Mutating a minibinder against a receptor L-domain protein

The target is the receptor L-domain domain-containing protein of Emiliania huxleyi, or possibly one domain of it.

Target sequence: MQVRGNTNLASLAMPNLSDLYGYIDVHNNAKLASLTMNNLFLVDGGIISVLDNPNLASLTMPSLGGGSWWNIIVDPKPATCNVGLYTC

Starting binder sequence: MEKITLKIEEIDLKSITEEKIVDLAEEAIVELLKKKGIKVEDPRKNLRLRRIFSDDDYYLIQGKLSIPDEGREKEIKALFIIEPNKVRIYYN

The predicted pose of the binder on its target:
Amino acid sequence: MQVRGNTNLASLAMPNLSDLYGYIDVHNNAKLASLTMNNLFLVDGGIISVLDNPNLASLTMPSLGGGSWWNIIVDPKPATCNVGLYTC
Amino acid sequence: MEKITLKIEEIDLKSITEEKIVDLAEEAIVELLKKKGIKVEDPRKNLRLRRIFSDDDYYLIQGKLSIPDEGREKEIKALFIIEPNKVRIYYN
């Protein structure tokens, strides 16, 4: 999944997403302040990258705990960063 | 999480070869190894790369570097981002 180069996107929520096969890349979204995936548990075979979102204040994936992936990369790191069992 | 950014002369990602991608990843790994004070004879031989996503402006690549550490093998995991004018590497 690619969420890239959105100049007016202020918030992104996918409350019903529980299983993701592949990757999540949220990159270069100038006004993005909040990113939430409250039920995301499984990310299989990939990476979660949240990069170059300069106004991101909150990243929330509290249920994240399963899958065949090895890294979460968040840069810049938002003030609120809850990625379940993982470390921002 | 640590980051290294390498500025490069602009390249056309539409026509980039896989060999050039590996060359760029190796350049970034060499800088990572220098920063960590680790000496590896042939970093390319111990580097495994997996392309996650690519288009005309952007490559997202997952990498693993196996290095010897007394009595065991240590693995450095990294994320490479290749754009026309720079390479970034994120690692632990």

All structures and outcomes here are predictions, with no experiment behind them.

1. What happens when the binder takes F to E at position 53 and Y to I at position 58? F53, in strand 2, lies against target Q2 and Y23, while Y58, in strand 3, meets target R4, D25 and H27 and hydrogen-bonds to D25. The result is superior by the score and becomes the working design. E53 rests on target G22 and Y23, I58 only grazes the target, and the binder shifts, bringing its R51 onto target G45 and I47. Shedding two bulky rings may allow a better overall fit.

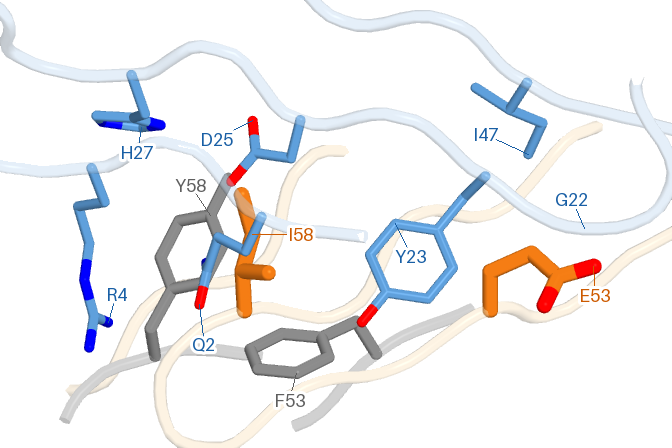
Y58I and F53E near target Q2, Y23, D25 and H27, with old side chains gray, new ones orange and target residues blue. Only one of the repeated predictions is pictured each time, with dashes for its possible hydrogen bonds; the text follows the consensus of the predictions, so the two can differ.

2. How does the working design respond to R to M at position 51 and R to K at position 88? R51 touches target G45 and I47 and hydrogen-bonds to the G45 backbone; R88, in strand 5, forms a salt bridge with target D52. The pair is predicted to destabilize the complex greatly and is dropped. K88 keeps the bridge, but M51 finds no lasting partner. Losing arginine's hydrogen bond is a plausible cause, though the shorter lysine may contribute.

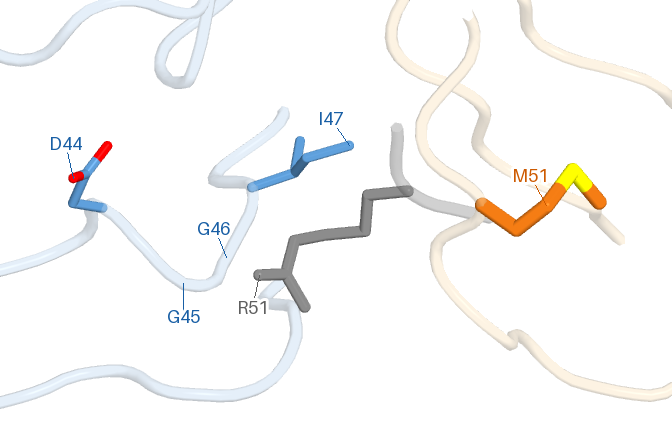
R51M beside target D44, G45, G46 and I47.

3. What follows from K to T at position 3 and E to S at position 53? K3, in strand 1, pairs with target D75, and E53 lies on target G22 and Y23. This variant is far inferior by the score and is set aside. S53 still meets Y23, but the short, neutral T3 cannot replace the salt bridge. The binder also moves and its R51 lets go, so several losses probably add up.

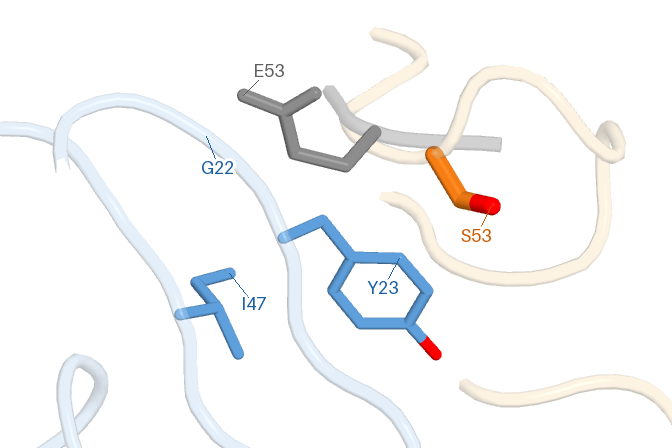
E53S with target G22, Y23 and I47.

4. Consider S to I at position 54 and L to F at position 79: how do they fare? The backbone of S54 hydrogen-bonds to target Y23, and L79, in strand 4, sits against target I47, W70 and I73. Together they are predicted to destabilize the complex, and the working design stands. F79 keeps the same partners, while I54 leans on target Q2, Y23 and D25 without the hydrogen bond. Binder R51 loses its contacts, perhaps because a larger residue at 54 disturbs how strand 2 lies.

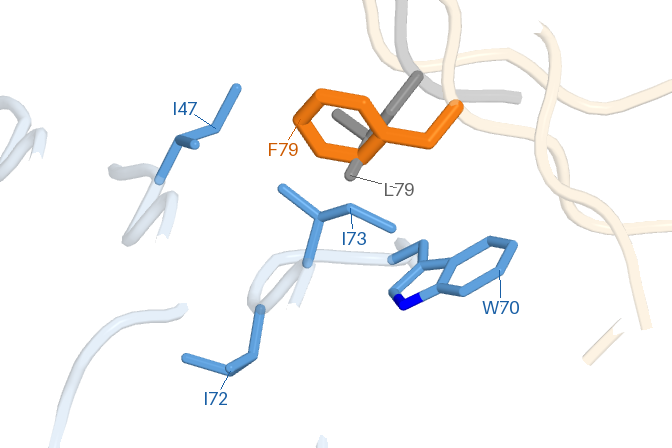
L79F among target I47, W70 and I73.

5. What is the effect of K to N at position 3 and E to D at position 53? The old residues supply the salt bridge to target D75 and the contact with target G22 and Y23. By the score the variant is inferior, so it is discarded. N3 hardly reaches D75, D53 hardly reaches Y23, and binder R51 again disengages. New salt bridges from binder D55 and K86 apparently cannot make up for these losses.

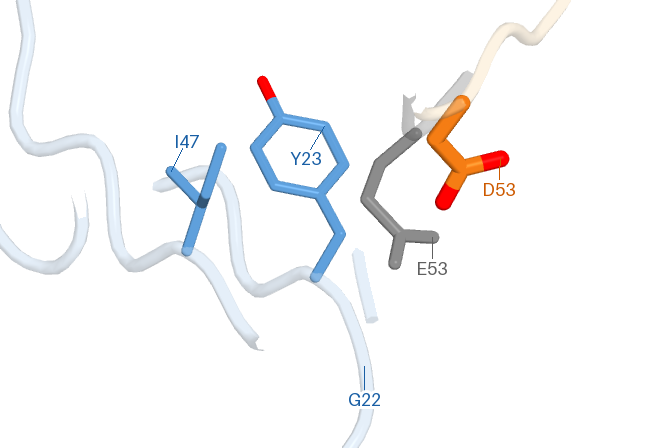
E53D next to target G22 and Y23.

6. Where do Q to W at position 62 and L to V at position 79 lead? Q62, in strand 3, touches target I47 and W69 and hydrogen-bonds to the backbone of target W70; L79 meets I47, W70 and I73. The step is predicted to destabilize the complex and is not kept. W62 lies on target Y23 and I47 without that hydrogen bond, and the smaller V79 no longer reaches W70. Both mutations thus withdraw from the target's helical W70, a likely cost.

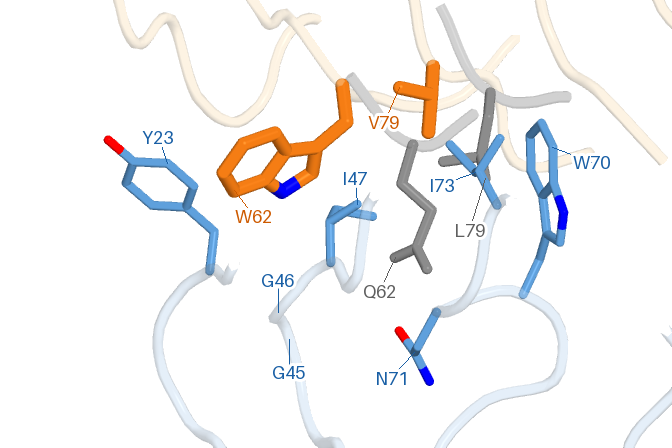
Q62W and L79V near target Y23, I47, W70 and I73.

7. What comes of E to Q at position 83 and R to H at position 88? E83, in strand 4, hydrogen-bonds to target H27 but sits near the like charge of target D52, which R88 bridges. The outcome is far inferior by the score, and neither mutation stays. Q83 only brushes H27, and H88, shorter and mostly neutral, loses the target. Giving up two polar links seems to outweigh any relief from repulsion.

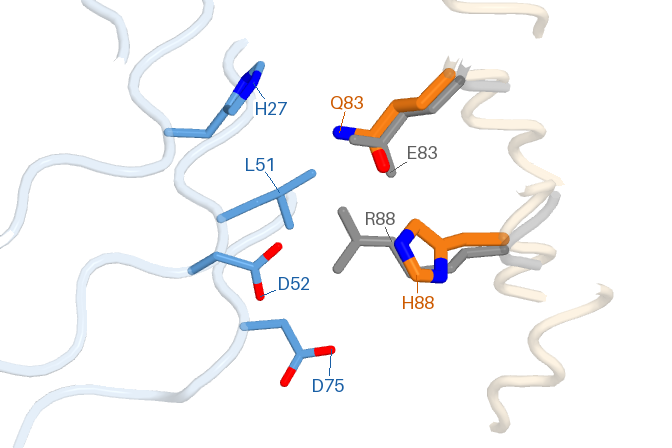
R88H and E83Q around target H27 and D52.

8. How do S to L at position 54 and K to M at position 86 compare with the working design? S54 makes its backbone hydrogen bond to target Y23, and K86, in strand 5, just grazes target D52. They are inferior by the score and are left behind. L54 rests on Y23 without the bond, M86 has no stable contact, and binder R51 disengages. The echo of step 4 suggests that position 54 suits a small residue.

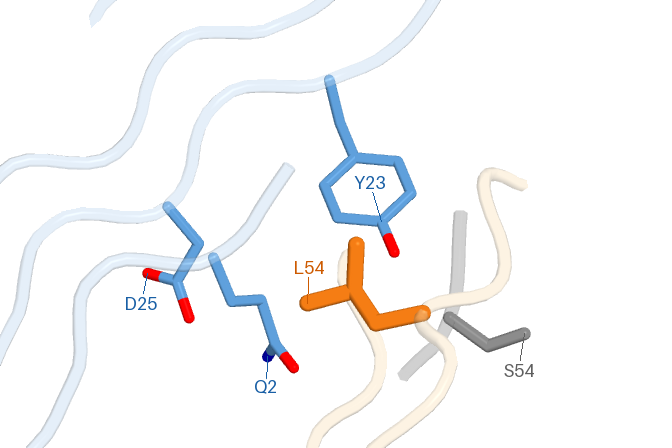
L54, replacing serine, with target Q2, Y23 and D25.

9. What about E to V at position 53 and D to A at position 57? E53 touches target G22 and Y23, while D57, in a loop, hydrogen-bonds to target Q2 and forms a salt bridge with target R4. The pair is predicted to stabilize the complex and enters the working design. V53 lies against Y23, A57 scarcely meets R4, and binder D55 takes over the R4 bridge. Valine suits strands and aromatic neighbors, and one acid may suffice for R4, but the two effects cannot be separated.

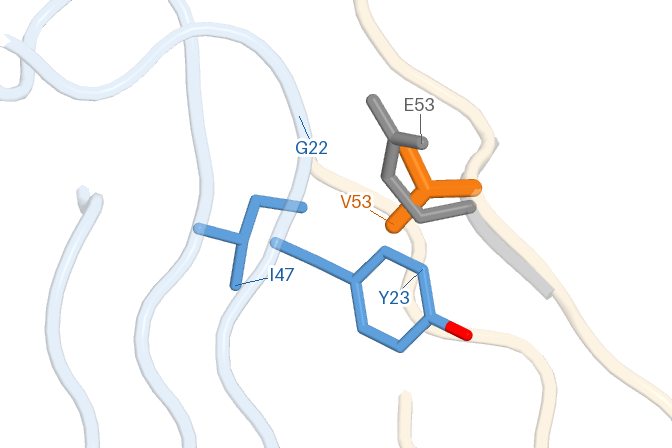
E53V beside target G22, Y23 and I47.

10. What results from Q to L at position 62 and L to D at position 79? Q62 holds the backbone of target W70 and touches target I47 and W69; L79 now meets target I47 and I73. The variant is far inferior by the score and is abandoned. No reliable binding arrangement emerges. Leucine cannot make glutamine's side-chain hydrogen bond, and aspartate would put a charge against oily isoleucines, so either could be responsible.

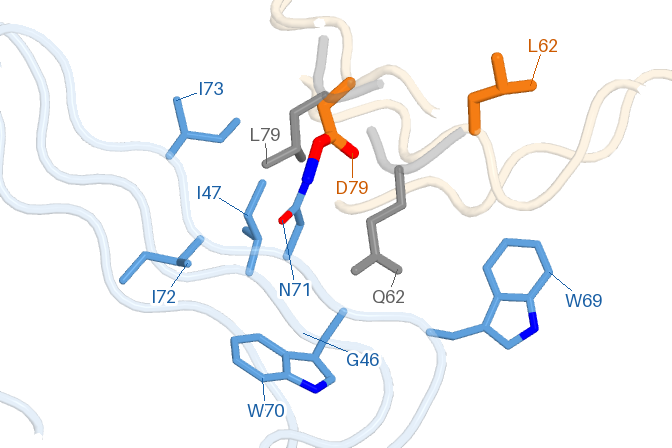
L79D and Q62L with target I47, W69, W70 and I73.

11. How does the complex take D to E at position 55 with Q to L at position 62? D55, in strand 2, hydrogen-bonds to target Q2 and Y23 and bridges target R4, while Q62 bonds to the target W70 backbone. A large destabilization is predicted, and the working design is unchanged. The binder shifts, leaving E55 with faint contact to Q2 and Y23, and L62 with faint contact to target W69. The aspartate's network may depend on its exact length, although Q62's bond disappears too.

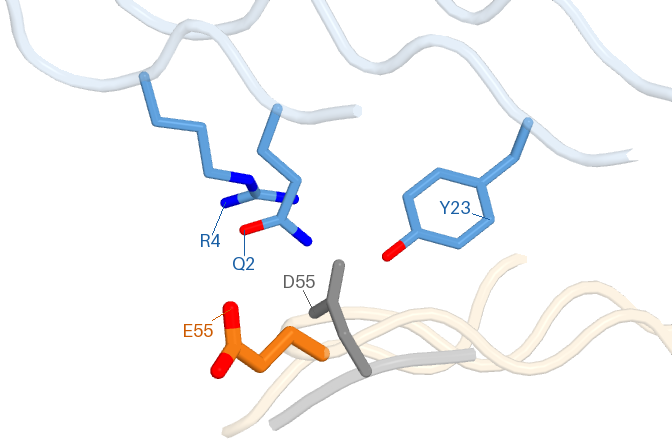
D55E facing target Q2, R4 and Y23.

12. What happens with K to E at position 77, L to E at position 79 and R to A at position 88? K77, in strand 4, lies along target W69 and W70 and hydrogen-bonds to the backbone of target S68. L79 covers target I47 and I73, and R88 pairs with target D52. The trio is far inferior by the score and is rejected. The complex cannot be modelled with confidence, plausibly because two acids face a hydrophobic patch while a salt bridge is removed.

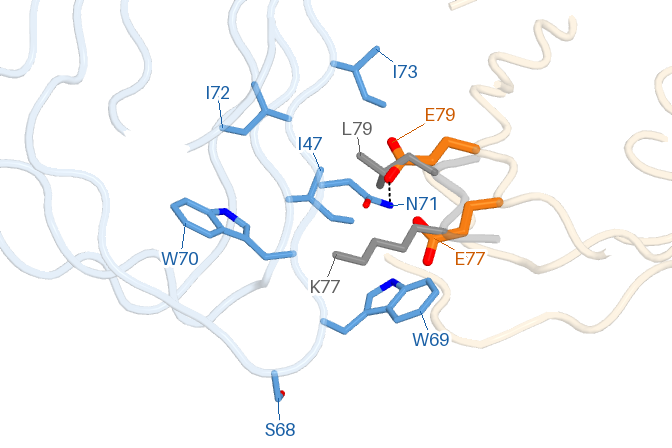
L79E and K77E near target I47, S68, W69, W70 and I73.

13. How do I to V at position 61, K to R at position 64 and I to Q at position 81 fare? In strand 3, I61 has no lasting target contact and K64 touches target W69; in strand 4, I81 rests on target L51. They are predicted to destabilize the complex severely and are not retained. No dependable docking is found. A polar glutamine against L51 is the natural suspect, but the other two mutations are not cleared.

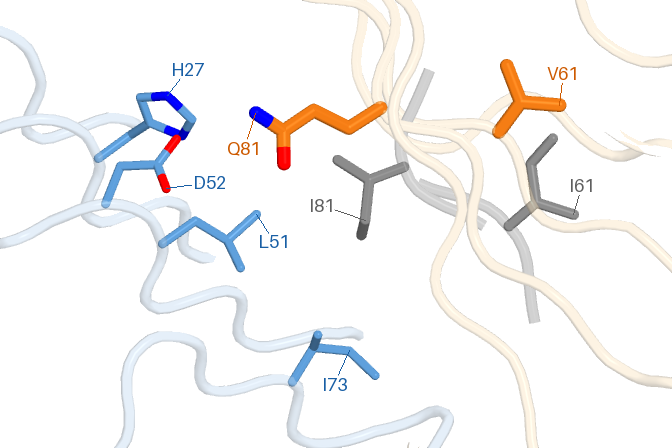
I81Q and I61V with target H27, L51, D52 and I73.

14. What do M to S at position 1 and V to I at position 30 do? The terminal M1 lies on target W70 and I73, whereas V30, in the binder's first helix, is not in steady contact. The score rates this variant far inferior, and it is dropped. S1 touches target W69 instead, I30 stays out of the interface, and binder D55 loses target Y23. Methionine probably covers the hydrophobic patch better, though an indirect effect of I30 remains possible.

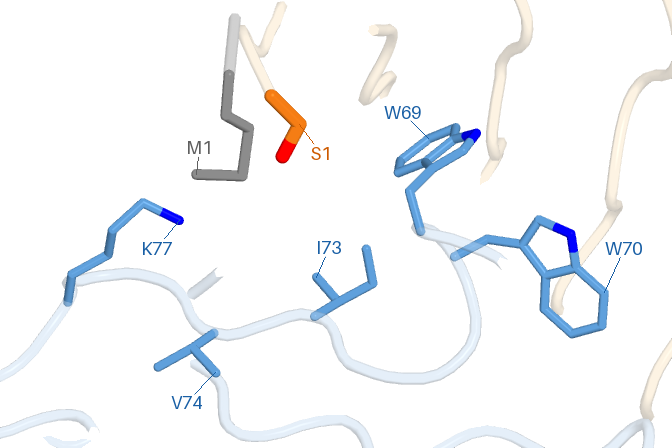
M1S near target W69, W70 and I73.

15. And if M to S at position 1 comes with Q to L at position 62? M1 covers target W70 and I73, and Q62 meets target I47, W69 and the W70 backbone. This combination is predicted to destabilize the complex greatly, so the working design stays. Neither new residue holds the target, the binder shifts, and its D55 loses the bridge to target R4. Both old residues may help seat the binder beside the tryptophans.

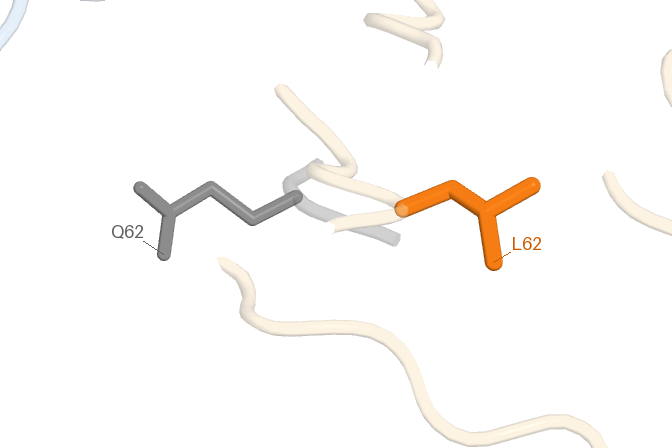
Q62L, with the old binder laid onto the new pose and no target residue near enough to draw.

16. What follows from R to Y at position 50, K to L at position 64 and L to F at position 79? R50, in strand 2, and K64 both touch target W69, and L79 meets target I47 and I73. The result is superior by the score and becomes the working design. Y50 and L64 settle on target W70, while F79 spans I47, W69, W70 and I73. Replacing two charges and enlarging a nonpolar side chain likely gives the tryptophans a better enclosure. F79 also appeared in step 4, so its value may depend on the mutations accompanying it.

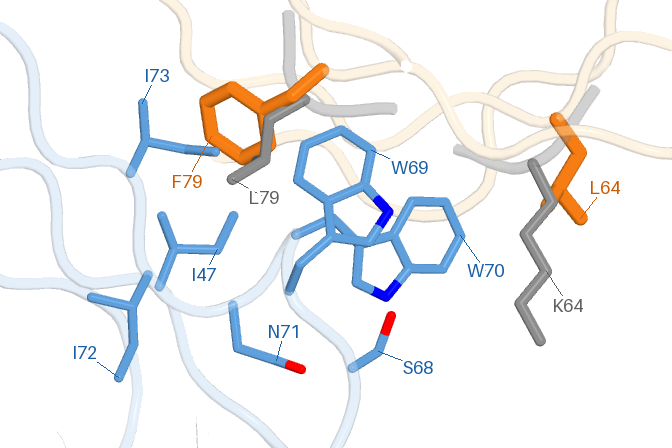
L79F and K64L around target I47, W69, W70 and I73.

17. What is the effect of M to S at position 1, A to L at position 57 and Q to H at position 62? M1 now rests on target W69, A57 grazes target R4, and Q62 touches target I47 and W70 while bonding to the W70 backbone. By the score the variant is far inferior, and it is not adopted. S1 loses contact, L57 adds little, and binder Y50 leaves W70. H62 keeps both neighbors but not the hydrogen bond, suggesting that filling this space is not enough.

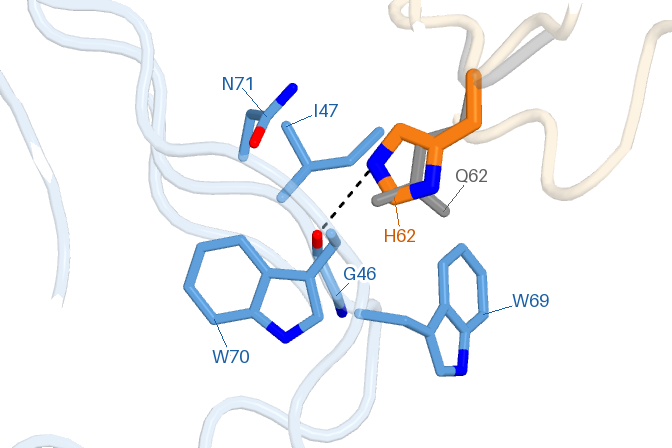
Q62H beside target I47, W69 and W70.

18. How does the design respond to L to R at position 6, Q to L at position 62 and L to K at position 64? L6, in strand 1, makes no steady target contact, while Q62 and L64 both engage target W70. A large destabilization is predicted, and the mutations are discarded. No trustworthy pose remains. The Q62 bond and the nonpolar cover at 64 are both removed, and R6 might also upset the binder's fold.

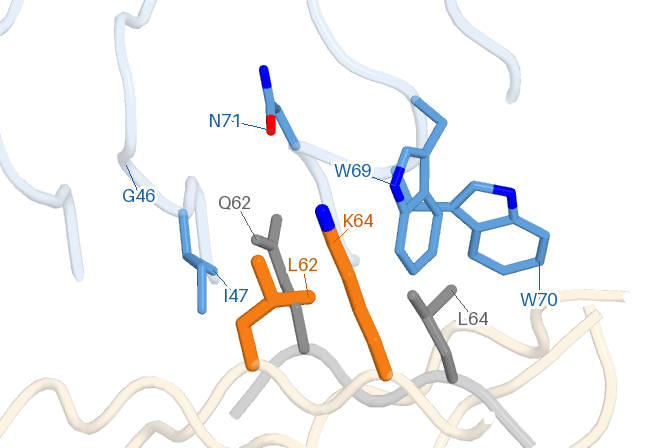
Q62L and L64K near target I47, W69 and W70.

The best design overall comes from step 16. It is far superior to the start by the score, has a confidently predicted interface, and differs by carrying Y50, V53, A57, I58, L64 and F79.

Final binder sequence: MEKITLKIEEIDLKSITEEKIVDLAEEAIVELLKKKGIKVEDPRKNLRLYRIVSDDAIYLIQGLLSIPDEGREKEIKAFFIIEPNKVRIYYN

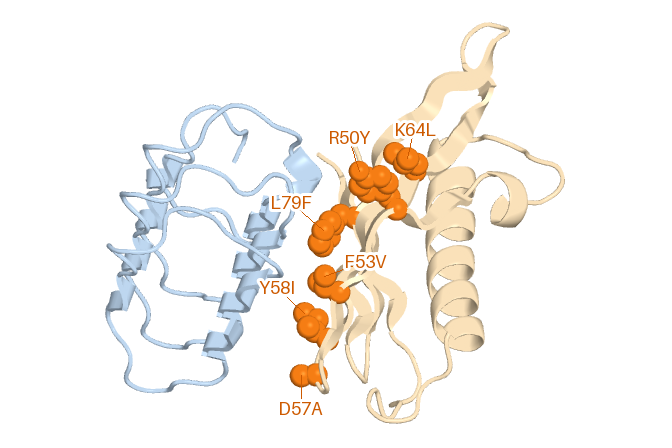
The whole final complex, with the target pale blue, the binder pale orange and side chains that differ from the start as orange spheres.

The predictions favor a binder that covers target I47, W69, W70 and I73 with nonpolar or aromatic side chains, here M1, Y50, L64 and F79, helped by the long chain of K77. Beside them, binder L60 meets target I47 and S49, I81 covers target L51, and V53 rests on target Y23. Within this hydrophobic surface they favor glutamine at binder position 62, which hydrogen-bonds to the target W70 backbone. Every variant replacing it is inferior by the score, though each carries other mutations too.

Around that core, the predictions favor complementary polar groups: binder K3 and Y90 for target D75, R88 and K86 for target D52, E83 for target H27, and the short acid D55 for target Q2, R4 and Y23. They disfavor acids at binder position 79, a polar residue at 81, serine at 1, bulky residues at 54, and loss of the positive charge at 3 or 88. Since no mutation is tested alone, these preferences remain inferences from combinations.